Client: My target is a Paenibacillus signal peptidase I, possibly a single domain of it: MHDIAPLVAGWIDQRGRIELPSFGISMYPLIQQGNVSTFVKVSSEELRIGDVCLFITQQELMVAHRLRAIVTKDGETQYIFKGDTSYANDDPVPYKRIIGRFVRVNRNGVWLTPDHWKFRIFSWLAMHMPKWPGLMNRYIRSRWGHA

My starting design is an 81-residue minibinder: MSKESLSPEALKAFEKYLEEVIEELEKEGHPQADFYKKQLSEFRKTKDSYKTLKNIQDNLQDYSEKVYDIIEKMLQLFYFQ

Backbone model:
Amino acid sequence: MHDIAPLVAGWIDQRGRIELPSFGISMYPLIQQGNVSTFVKVSSEELRIGDVCLFITQQELMVAHRLRAIVTKDGETQYIFKGDTSYANDDPVPYKRIIGRFVRVNRNGVWLTPDHWKFRIFSWLAMHMPKWPGLMNRYIRSRWGHA
Amino acid sequence: MSKESLSPEALKAFEKYLEEVIEELEKEGHPQADFYKKQLSEFRKTKDSYKTLKNIQDNLQDYSEKVYDIIEKMLQLFYFQ
């Protein structure tokens, strides 16, 4: 079985962007199952805490999670991501594992950006409210029961 | 973590998109039209969508937005099937 993550990375390097579907709930409510997200090539100098990025975890999974911290370890910059509905941070990754930055999501034919006021509120809650993951997972379970 | 092989329905869609890429490249006079025709010929023999995409990626050039959109649909089939 071949991993397609290198093809996605090469595509973004060439085109500057890619649109990919989302599965799962880790970035609910910003990115919902069945939505199509746009990711763009991003330099290390452009990355900011709170950005959502497509990257390859230390477990070799391609995911889109929120950048929570940038740290220096042994002279090397490391990036710490977390899904908005996840209870724990992902293992740190170097810049080379970051494929692109989220810039918009298509929901039912309408493009929405992170600067929309509702998403700014949800992003703040996801970053600063300790109970947010628990509330979102409870809401998701009550609404769909199978998530 | 997506499955590398495509369903029979997705393989038909992959072939159709490849044909559409060729048509658009010929319309634009793009120098890679023959390269994509070779890729289509090999895909019809092997049904190996991953190898076809890998060959395309190894030979990417600047394309019109329309051509980029069609090729991206081919890549997306690994996620939407």

How does it sit?

Consultant: The binder's fourth helix lies against the target's N-terminal helix, with binder Ile71 and Leu75 on target Trp11. Binder Glu65, Asp69 and Glu72 form salt bridges to target Arg15, and the binder's tail reaches the strand carrying target Leu20 and Pro21. All structures and binding effects here are computed, not measured.

Client: Each step is compared with the reference, the best design so far. What does the swap F78G do? Binder Phe78 rests on target Ile4.

Consultant: It is predicted to be damaging. Glycine hardly reaches Ile4, so losing the ring's hydrophobic cover is the likely cost.

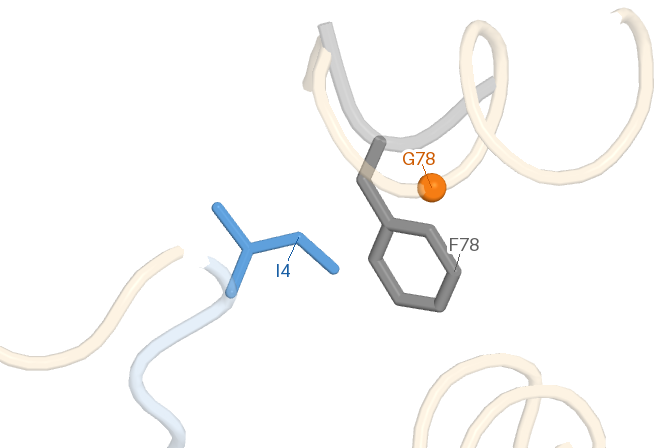
F78G beside target Ile4, with the old side chain gray, the new one orange and target residues blue. Each close-up shows one of several predicted models, with close polar atoms joined by dashes; the description keeps to bonds found in a majority of the models.

Client: And L75V+Q76R? Binder Leu75 touches target Val8 and Trp11, while Gln76 hydrogen-bonds to the backbone of target Glu19.

Consultant: The pair is predicted to bind more weakly. Arginine keeps that bond and adds target Leu20, but valine loses Val8. Shorter reach may be the problem, though this step cannot separate the swaps.

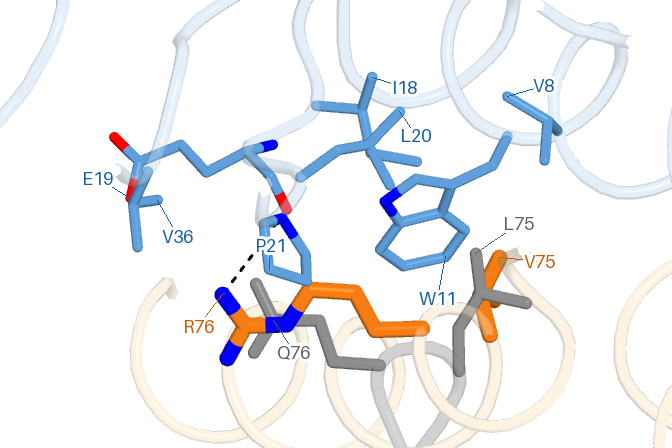
L75V+Q76R among target Val8, Trp11, Glu19 and Leu20.

Client: What about E72F+Y79P? Binder Glu72 pairs with target Arg15, touches Ile18, and hydrogen-bonds to Trp11 and the Glu19 backbone. Binder Tyr79 contacts target Ile4, Leu20, Pro21 and Met62.

Consultant: This is computed to be unfavorable. The binder shifts, putting proline against target Pro21, Ser22 and Phe23. Phenylalanine lies on target Trp11 and Arg15 but cannot supply glutamate's polar bonds, which may contribute.

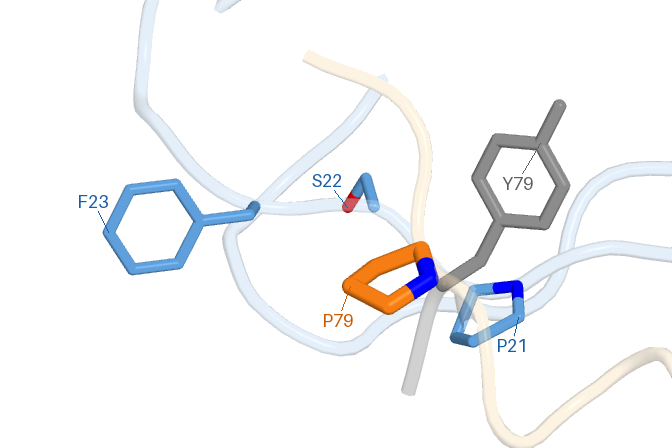
Y79P near target Pro21, Ser22 and Phe23, with the old binder overlaid on the new pose.

Client: How does L60D+L75A fare? Binder Leu60 sits on target Trp11 and Gln14, and Leu75 on target Val8 and Trp11.

Consultant: Weaker binding is predicted. Aspartate retains only Gln14, and alanine makes no lasting contact. Both swaps take hydrophobic surface away from Trp11, a plausible shared cost.

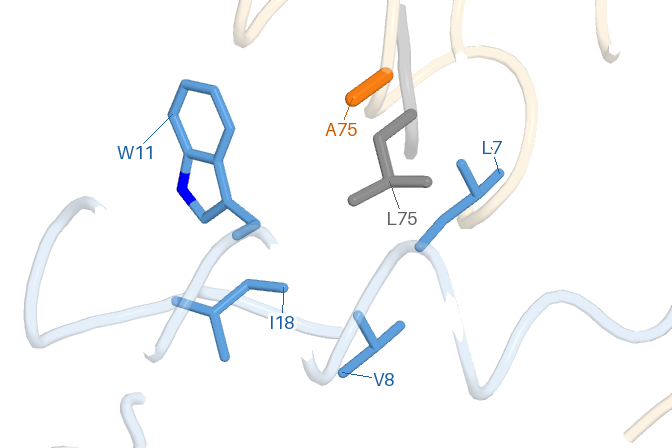
L75A facing target Leu7, Val8, Trp11 and Ile18.

Client: Take L75V alone, replacing the leucine on target Val8 and Trp11.

Consultant: That is predicted to be damaging. Valine again holds Trp11 and loses Val8, so it carries a penalty without Q76R. This position on the binder's helix seems to need a longer hydrophobic side chain.

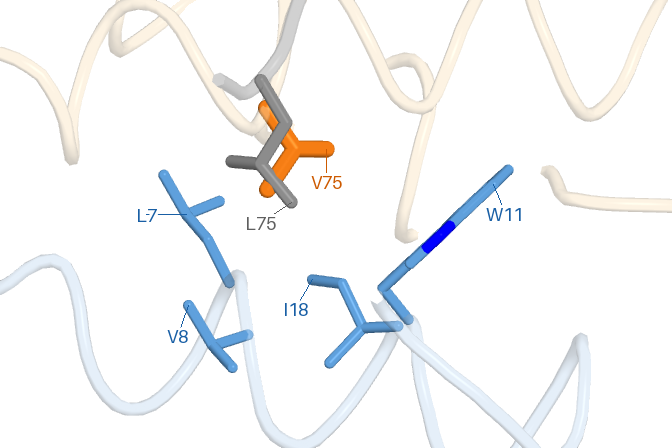
L75V with target Leu7, Val8, Trp11 and Ile18.

Client: Next is E72R+Y79L. Binder Glu72 has its salt bridge to target Arg15, and Tyr79 its contacts around target Leu20 and Pro21.

Consultant: The design is predicted to bind far more weakly, and no reliable pose emerges. An arginine facing target Arg15 and Arg17 could turn attraction into repulsion, but the leucine may matter too.

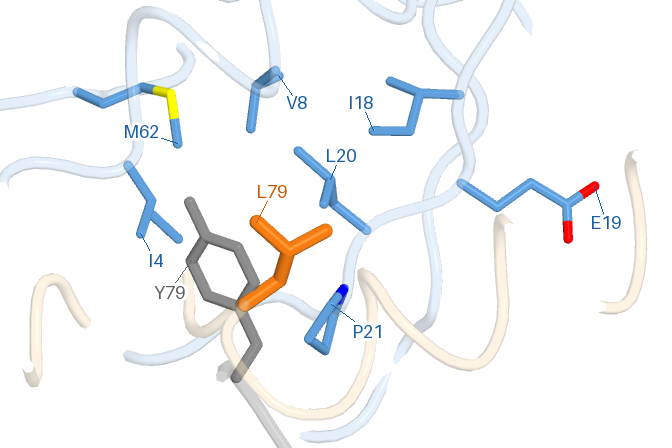
Y79L near target Ile4, Leu20, Pro21 and Met62, with the variant overlaid on the earlier pose.

Client: What happens with Q61P? In a binder loop, Gln61 hydrogen-bonds through its backbone to target Gln14.

Consultant: It is predicted to be tolerated, about level with the reference, which stays. Proline has no backbone NH and makes no persistent target contact, suggesting that the bond contributes little.

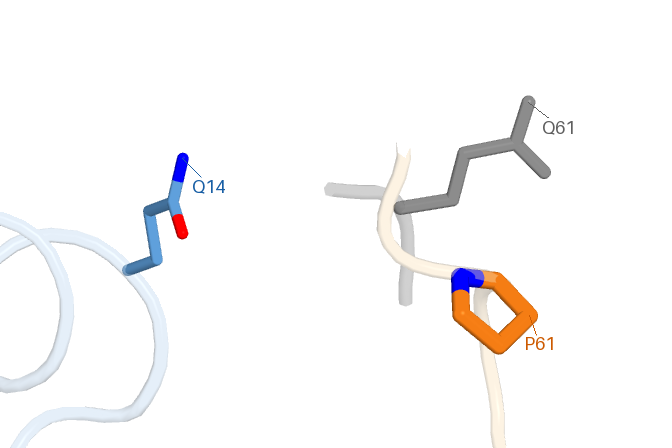
Q61P next to target Gln14.

Client: And E72R+F78L? These replace the binder glutamate paired with target Arg15 and the ring on target Ile4.

Consultant: The combination is computed to be strongly unfavorable, with too uncertain a pose to read contacts. Both designs with E72R behave this way, which points toward the charge reversal, although it never appears alone.

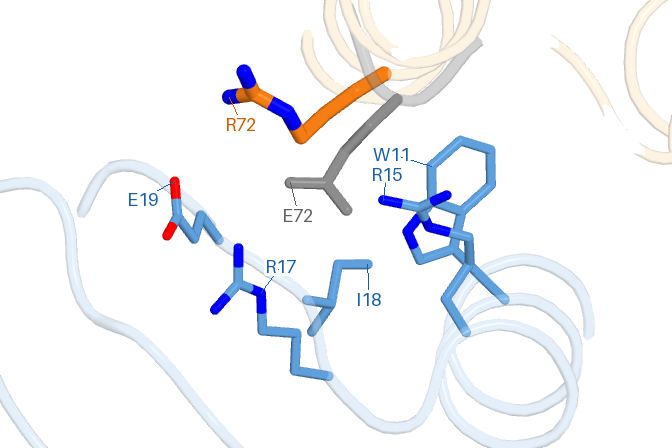
E72R amid target Trp11, Arg15, Arg17, Ile18 and Glu19.

Client: How about F78Y, at the binder phenylalanine touching target Ile4?

Consultant: This swap is predicted to be advantageous, and the design becomes the reference. Tyrosine keeps a ring on Ile4. Its hydroxyl may suit a partly exposed spot, but it gains no partner, so the contacts don't explain the improvement.

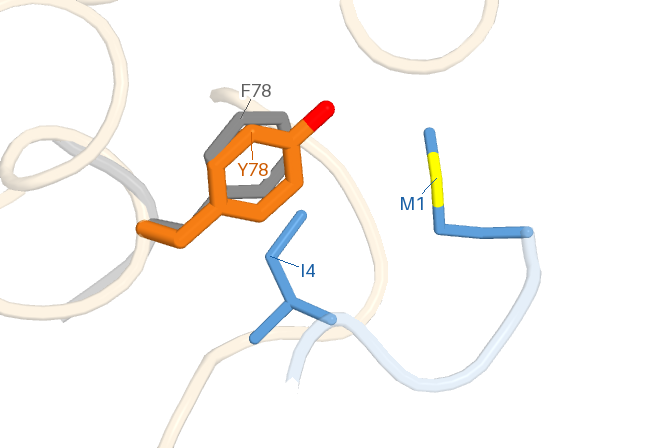
F78Y beside target Met1 and Ile4.

Client: What of Q57H+I71F? Binder Gln57 now touches target Leu7 and Gly10 and hydrogen-bonds to the Leu7 backbone. Binder Ile71 leans on target Trp11.

Consultant: Much weaker binding is predicted, without a trustworthy placement of the binder. Two rigid rings might crowd the target helix, but either swap could be responsible.

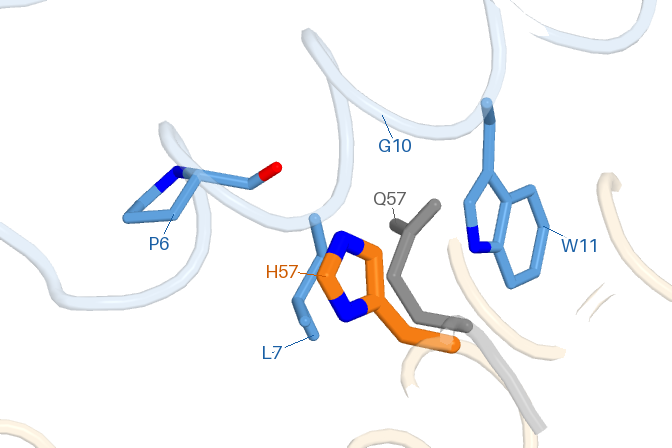
Q57H near target Pro6, Leu7, Gly10 and Trp11.

Client: Consider Y78F+F80V. Binder Tyr78 covers target Ile4, and Phe80 touches target Pro21 and Val36.

Consultant: Together they are computed to be unfavorable. Phe78 stays on Ile4, while the binder moves and valine settles among target Leu20, Leu54, Met62, Val63 and Ala64. Binder Glu65 and Asp69 lose salt bridges. Undoing F78Y could itself account for the drop, so the valine's effect is unclear.

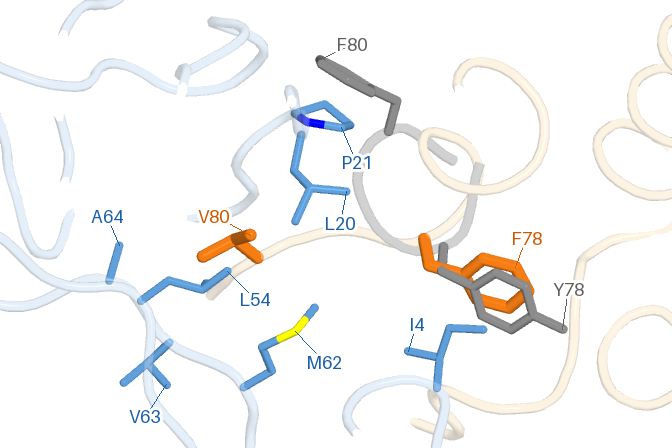
Y78F+F80V with target Ile4, Leu20, Leu54 and Met62, the old binder overlaid on the new pose.

Client: Then Y68P+Y79H? Binder Tyr68 contacts target Trp11 and Arg15 and hydrogen-bonds to Gln14. Binder Tyr79 touches target Ile4, Val8, Leu20, Pro21 and Met62.

Consultant: This design is predicted to bind more tightly and takes over as the reference. Proline keeps Trp11 and Arg15, while histidine lies on target Pro21, Ser22 and Phe23. Binder Ser2 gains hydrogen bonds to target Asp3 and Ile4, and binder Phe80 now occupies a largely hydrophobic pocket. That rearrangement may be the benefit, though neither swap can claim it alone. Pro79 touched the same residues as this histidine in a weaker design, so those contacts are not enough.

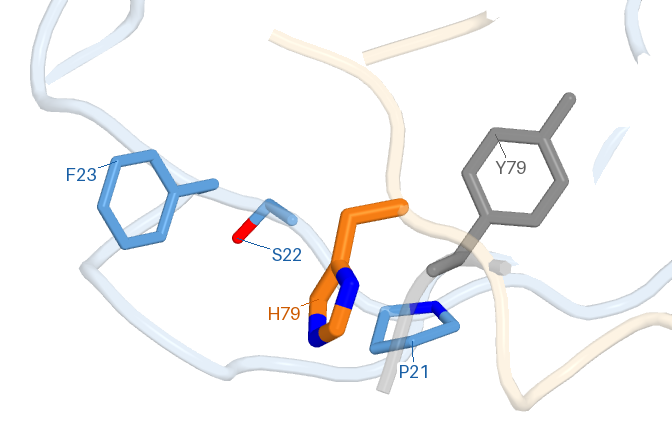
Y79H against target Pro21, Ser22 and Phe23, with the old binder overlaid on the new pose.

Client: What does L60F+F80L do? Binder Leu60 touches target Trp11. Binder Phe80 nestles among target Leu20, Ile31, Phe39, Leu54, Met62 and their neighbors, with backbone bonds to Pro21 and Phe23.

Consultant: It is predicted to be severely damaging. Phe60 touches target Trp11 and Gln14, but Leu80 keeps only Leu20 and Met62. Its backbone bonds vanish, as does the one from binder Gln81 to target Ala64. A loosened tail is the likeliest cause, though L60F may share the blame.

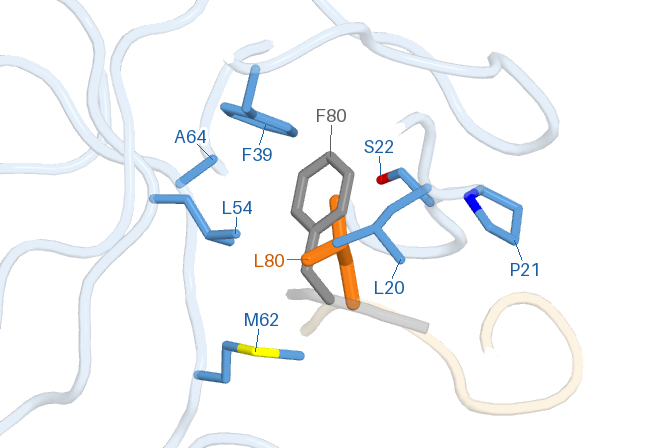
F80L among target Leu20, Pro21, Phe39, Leu54 and Met62.

Client: And S5N+L75F? Binder Ser5 only grazes target Met1, and Leu75 now contacts target Ile4, Trp11 and Ile18.

Consultant: The pair is computed to be favorable, giving a new reference. Asparagine remains at the fringe, while phenylalanine keeps leucine's partners and adds target Leu7 and Val8. Fuller hydrophobic packing is the probable reason and fits the valine result, although L75F is not isolated.

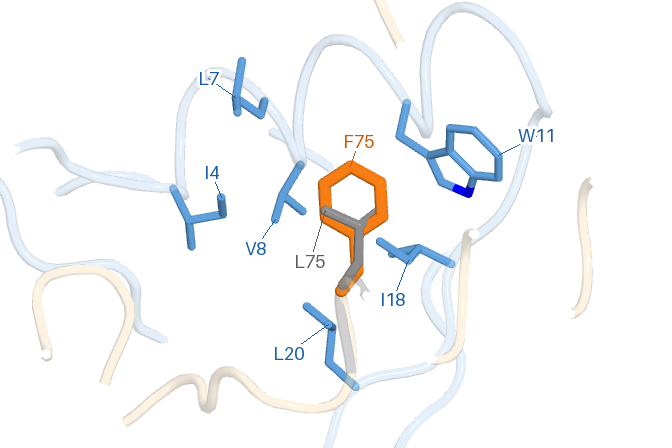
L75F surrounded by target Ile4, Leu7, Val8, Trp11, Ile18 and Leu20.

Client: How does F75N+Y78R compare? Binder Phe75 fills that hydrophobic patch, and Tyr78 rests on target Ile4.

Consultant: It is predicted to bind far more weakly, leaving no dependable pose. An amide and a positive charge replace two rings on a nonpolar surface, where shedding their water would probably go unrewarded.

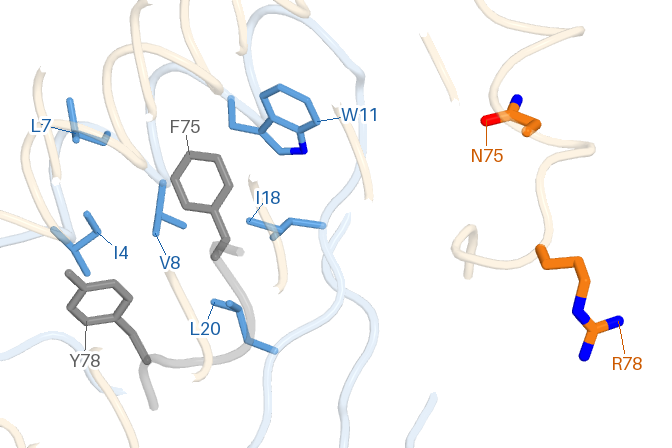
F75N+Y78R near target Ile4, Val8 and Trp11, with the variant overlaid on the earlier pose.

Client: What about F75T+Q76Y? Binder Phe75 spans the same patch, and Gln76 touches target Glu19 and Pro21, bonding to the Glu19 backbone.

Consultant: This is computed to be highly unfavorable. Tyrosine hydrogen-bonds to Glu19 and touches target Pro21 and Val36, but threonine merely brushes target Val8, Ile18 and Leu20. The vacated patch likely outweighs anything tyrosine offers, though their effects are not separated.

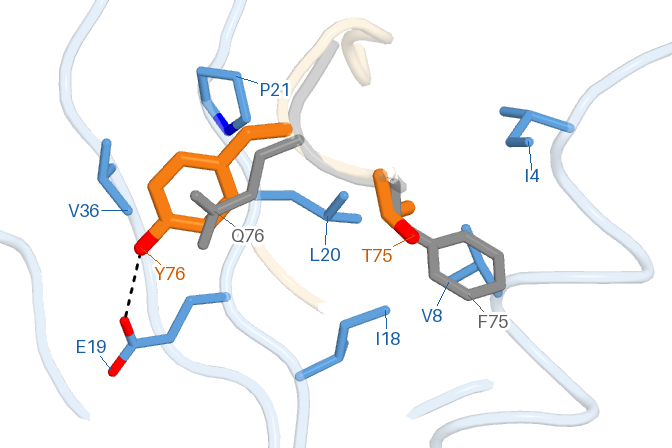
F75T+Q76Y with target Val8, Ile18, Glu19, Pro21 and Val36.

Client: And T52V+Q57V? Binder Thr52 has no regular target contact. Gln57 touches target Leu7 and Gly10 and bonds to the Leu7 backbone.

Consultant: These swaps are predicted to be tolerated, and the reference stays. Val52 remains off the interface. Val57 gives up Leu7 but keeps Gly10, and its backbone bonds to target Gln14. Glutamine therefore seems replaceable here.

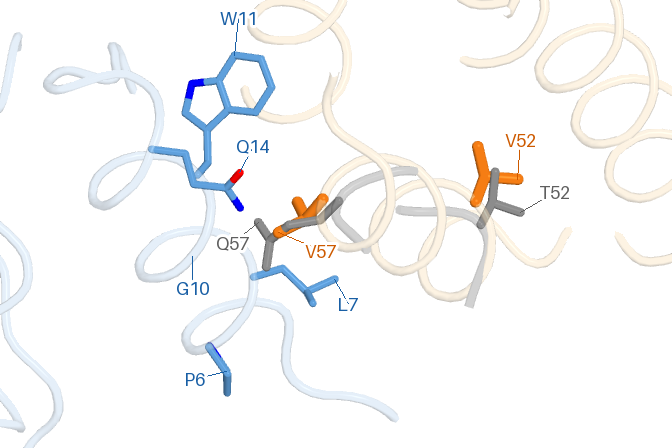
T52V+Q57V near target Leu7, Gly10 and Gln14.

Client: What comes of K3R+Y78W? Binder Lys3 touches target Met1, Asp3 and Glu60, bonding to the Glu60 backbone, and Tyr78 covers target Ile4.

Consultant: Predicted binding is essentially unchanged, so neither swap is kept. Arginine retains the backbone bond and forms a salt bridge with Asp3, while tryptophan stays on Ile4. Small losses elsewhere, including binder Leu53's contact with target Ile4, may offset the new bridge.

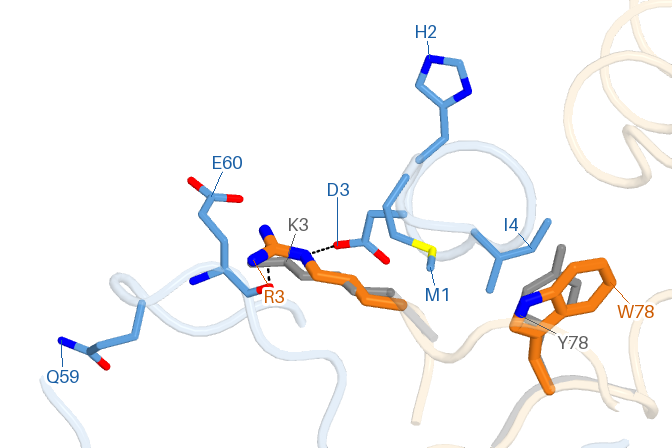
K3R+Y78W beside target Met1, Asp3, Ile4 and Glu60.

Client: Which design comes out best overall?

Consultant: The one carrying S5N+Y68P+L75F+F78Y+Y79H: MSKENLSPEALKAFEKYLEEVIEELEKEGHPQADFYKKQLSEFRKTKDSYKTLKNIQDNLQDYSEKVPDIIEKMFQLYHFQ

It is predicted to bind far more tightly than the start, with a confidently modelled interface.

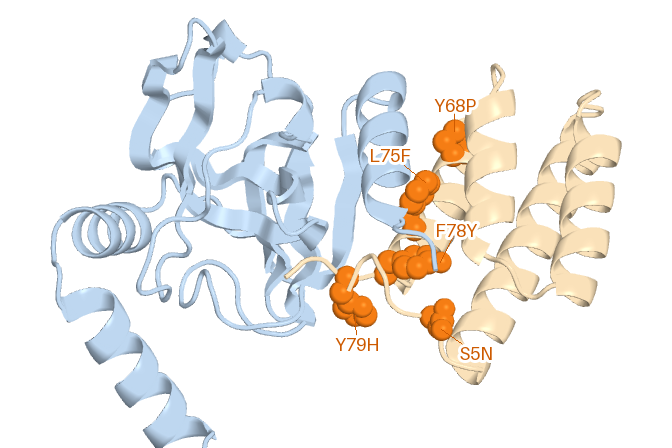
The whole final complex, with the target pale blue, the binder pale orange and side chains that differ from the start as orange spheres.

Client: So what does this target want from a binder?

Consultant: The predictions favor two hydrophobic anchors: binder Phe75 against target Ile4, Leu7, Val8, Trp11 and Ile18, and binder Phe80 in the pocket around target Leu20, Phe39, Leu54 and Met62, with the tail secured by backbone hydrogen bonds. They also favor an aromatic ring at binder position 78 over target Ile4, tyrosine more than phenylalanine, and Pro68 together with His79. Binder Leu60 and Ile71 flank target Trp11, while acidic Asp69 and Glu72 face the target's arginines, pairing with Arg17 in the final model. Binder positions 3, 52, 57 and 61 accept some change.

Much of the evidence comes from paired swaps, but the predictions disfavor small or polar residues at 75, glycine at 78, a smaller side chain at 80, added rings at 57 and 71 together, and loss or reversal of the negative charge at 72.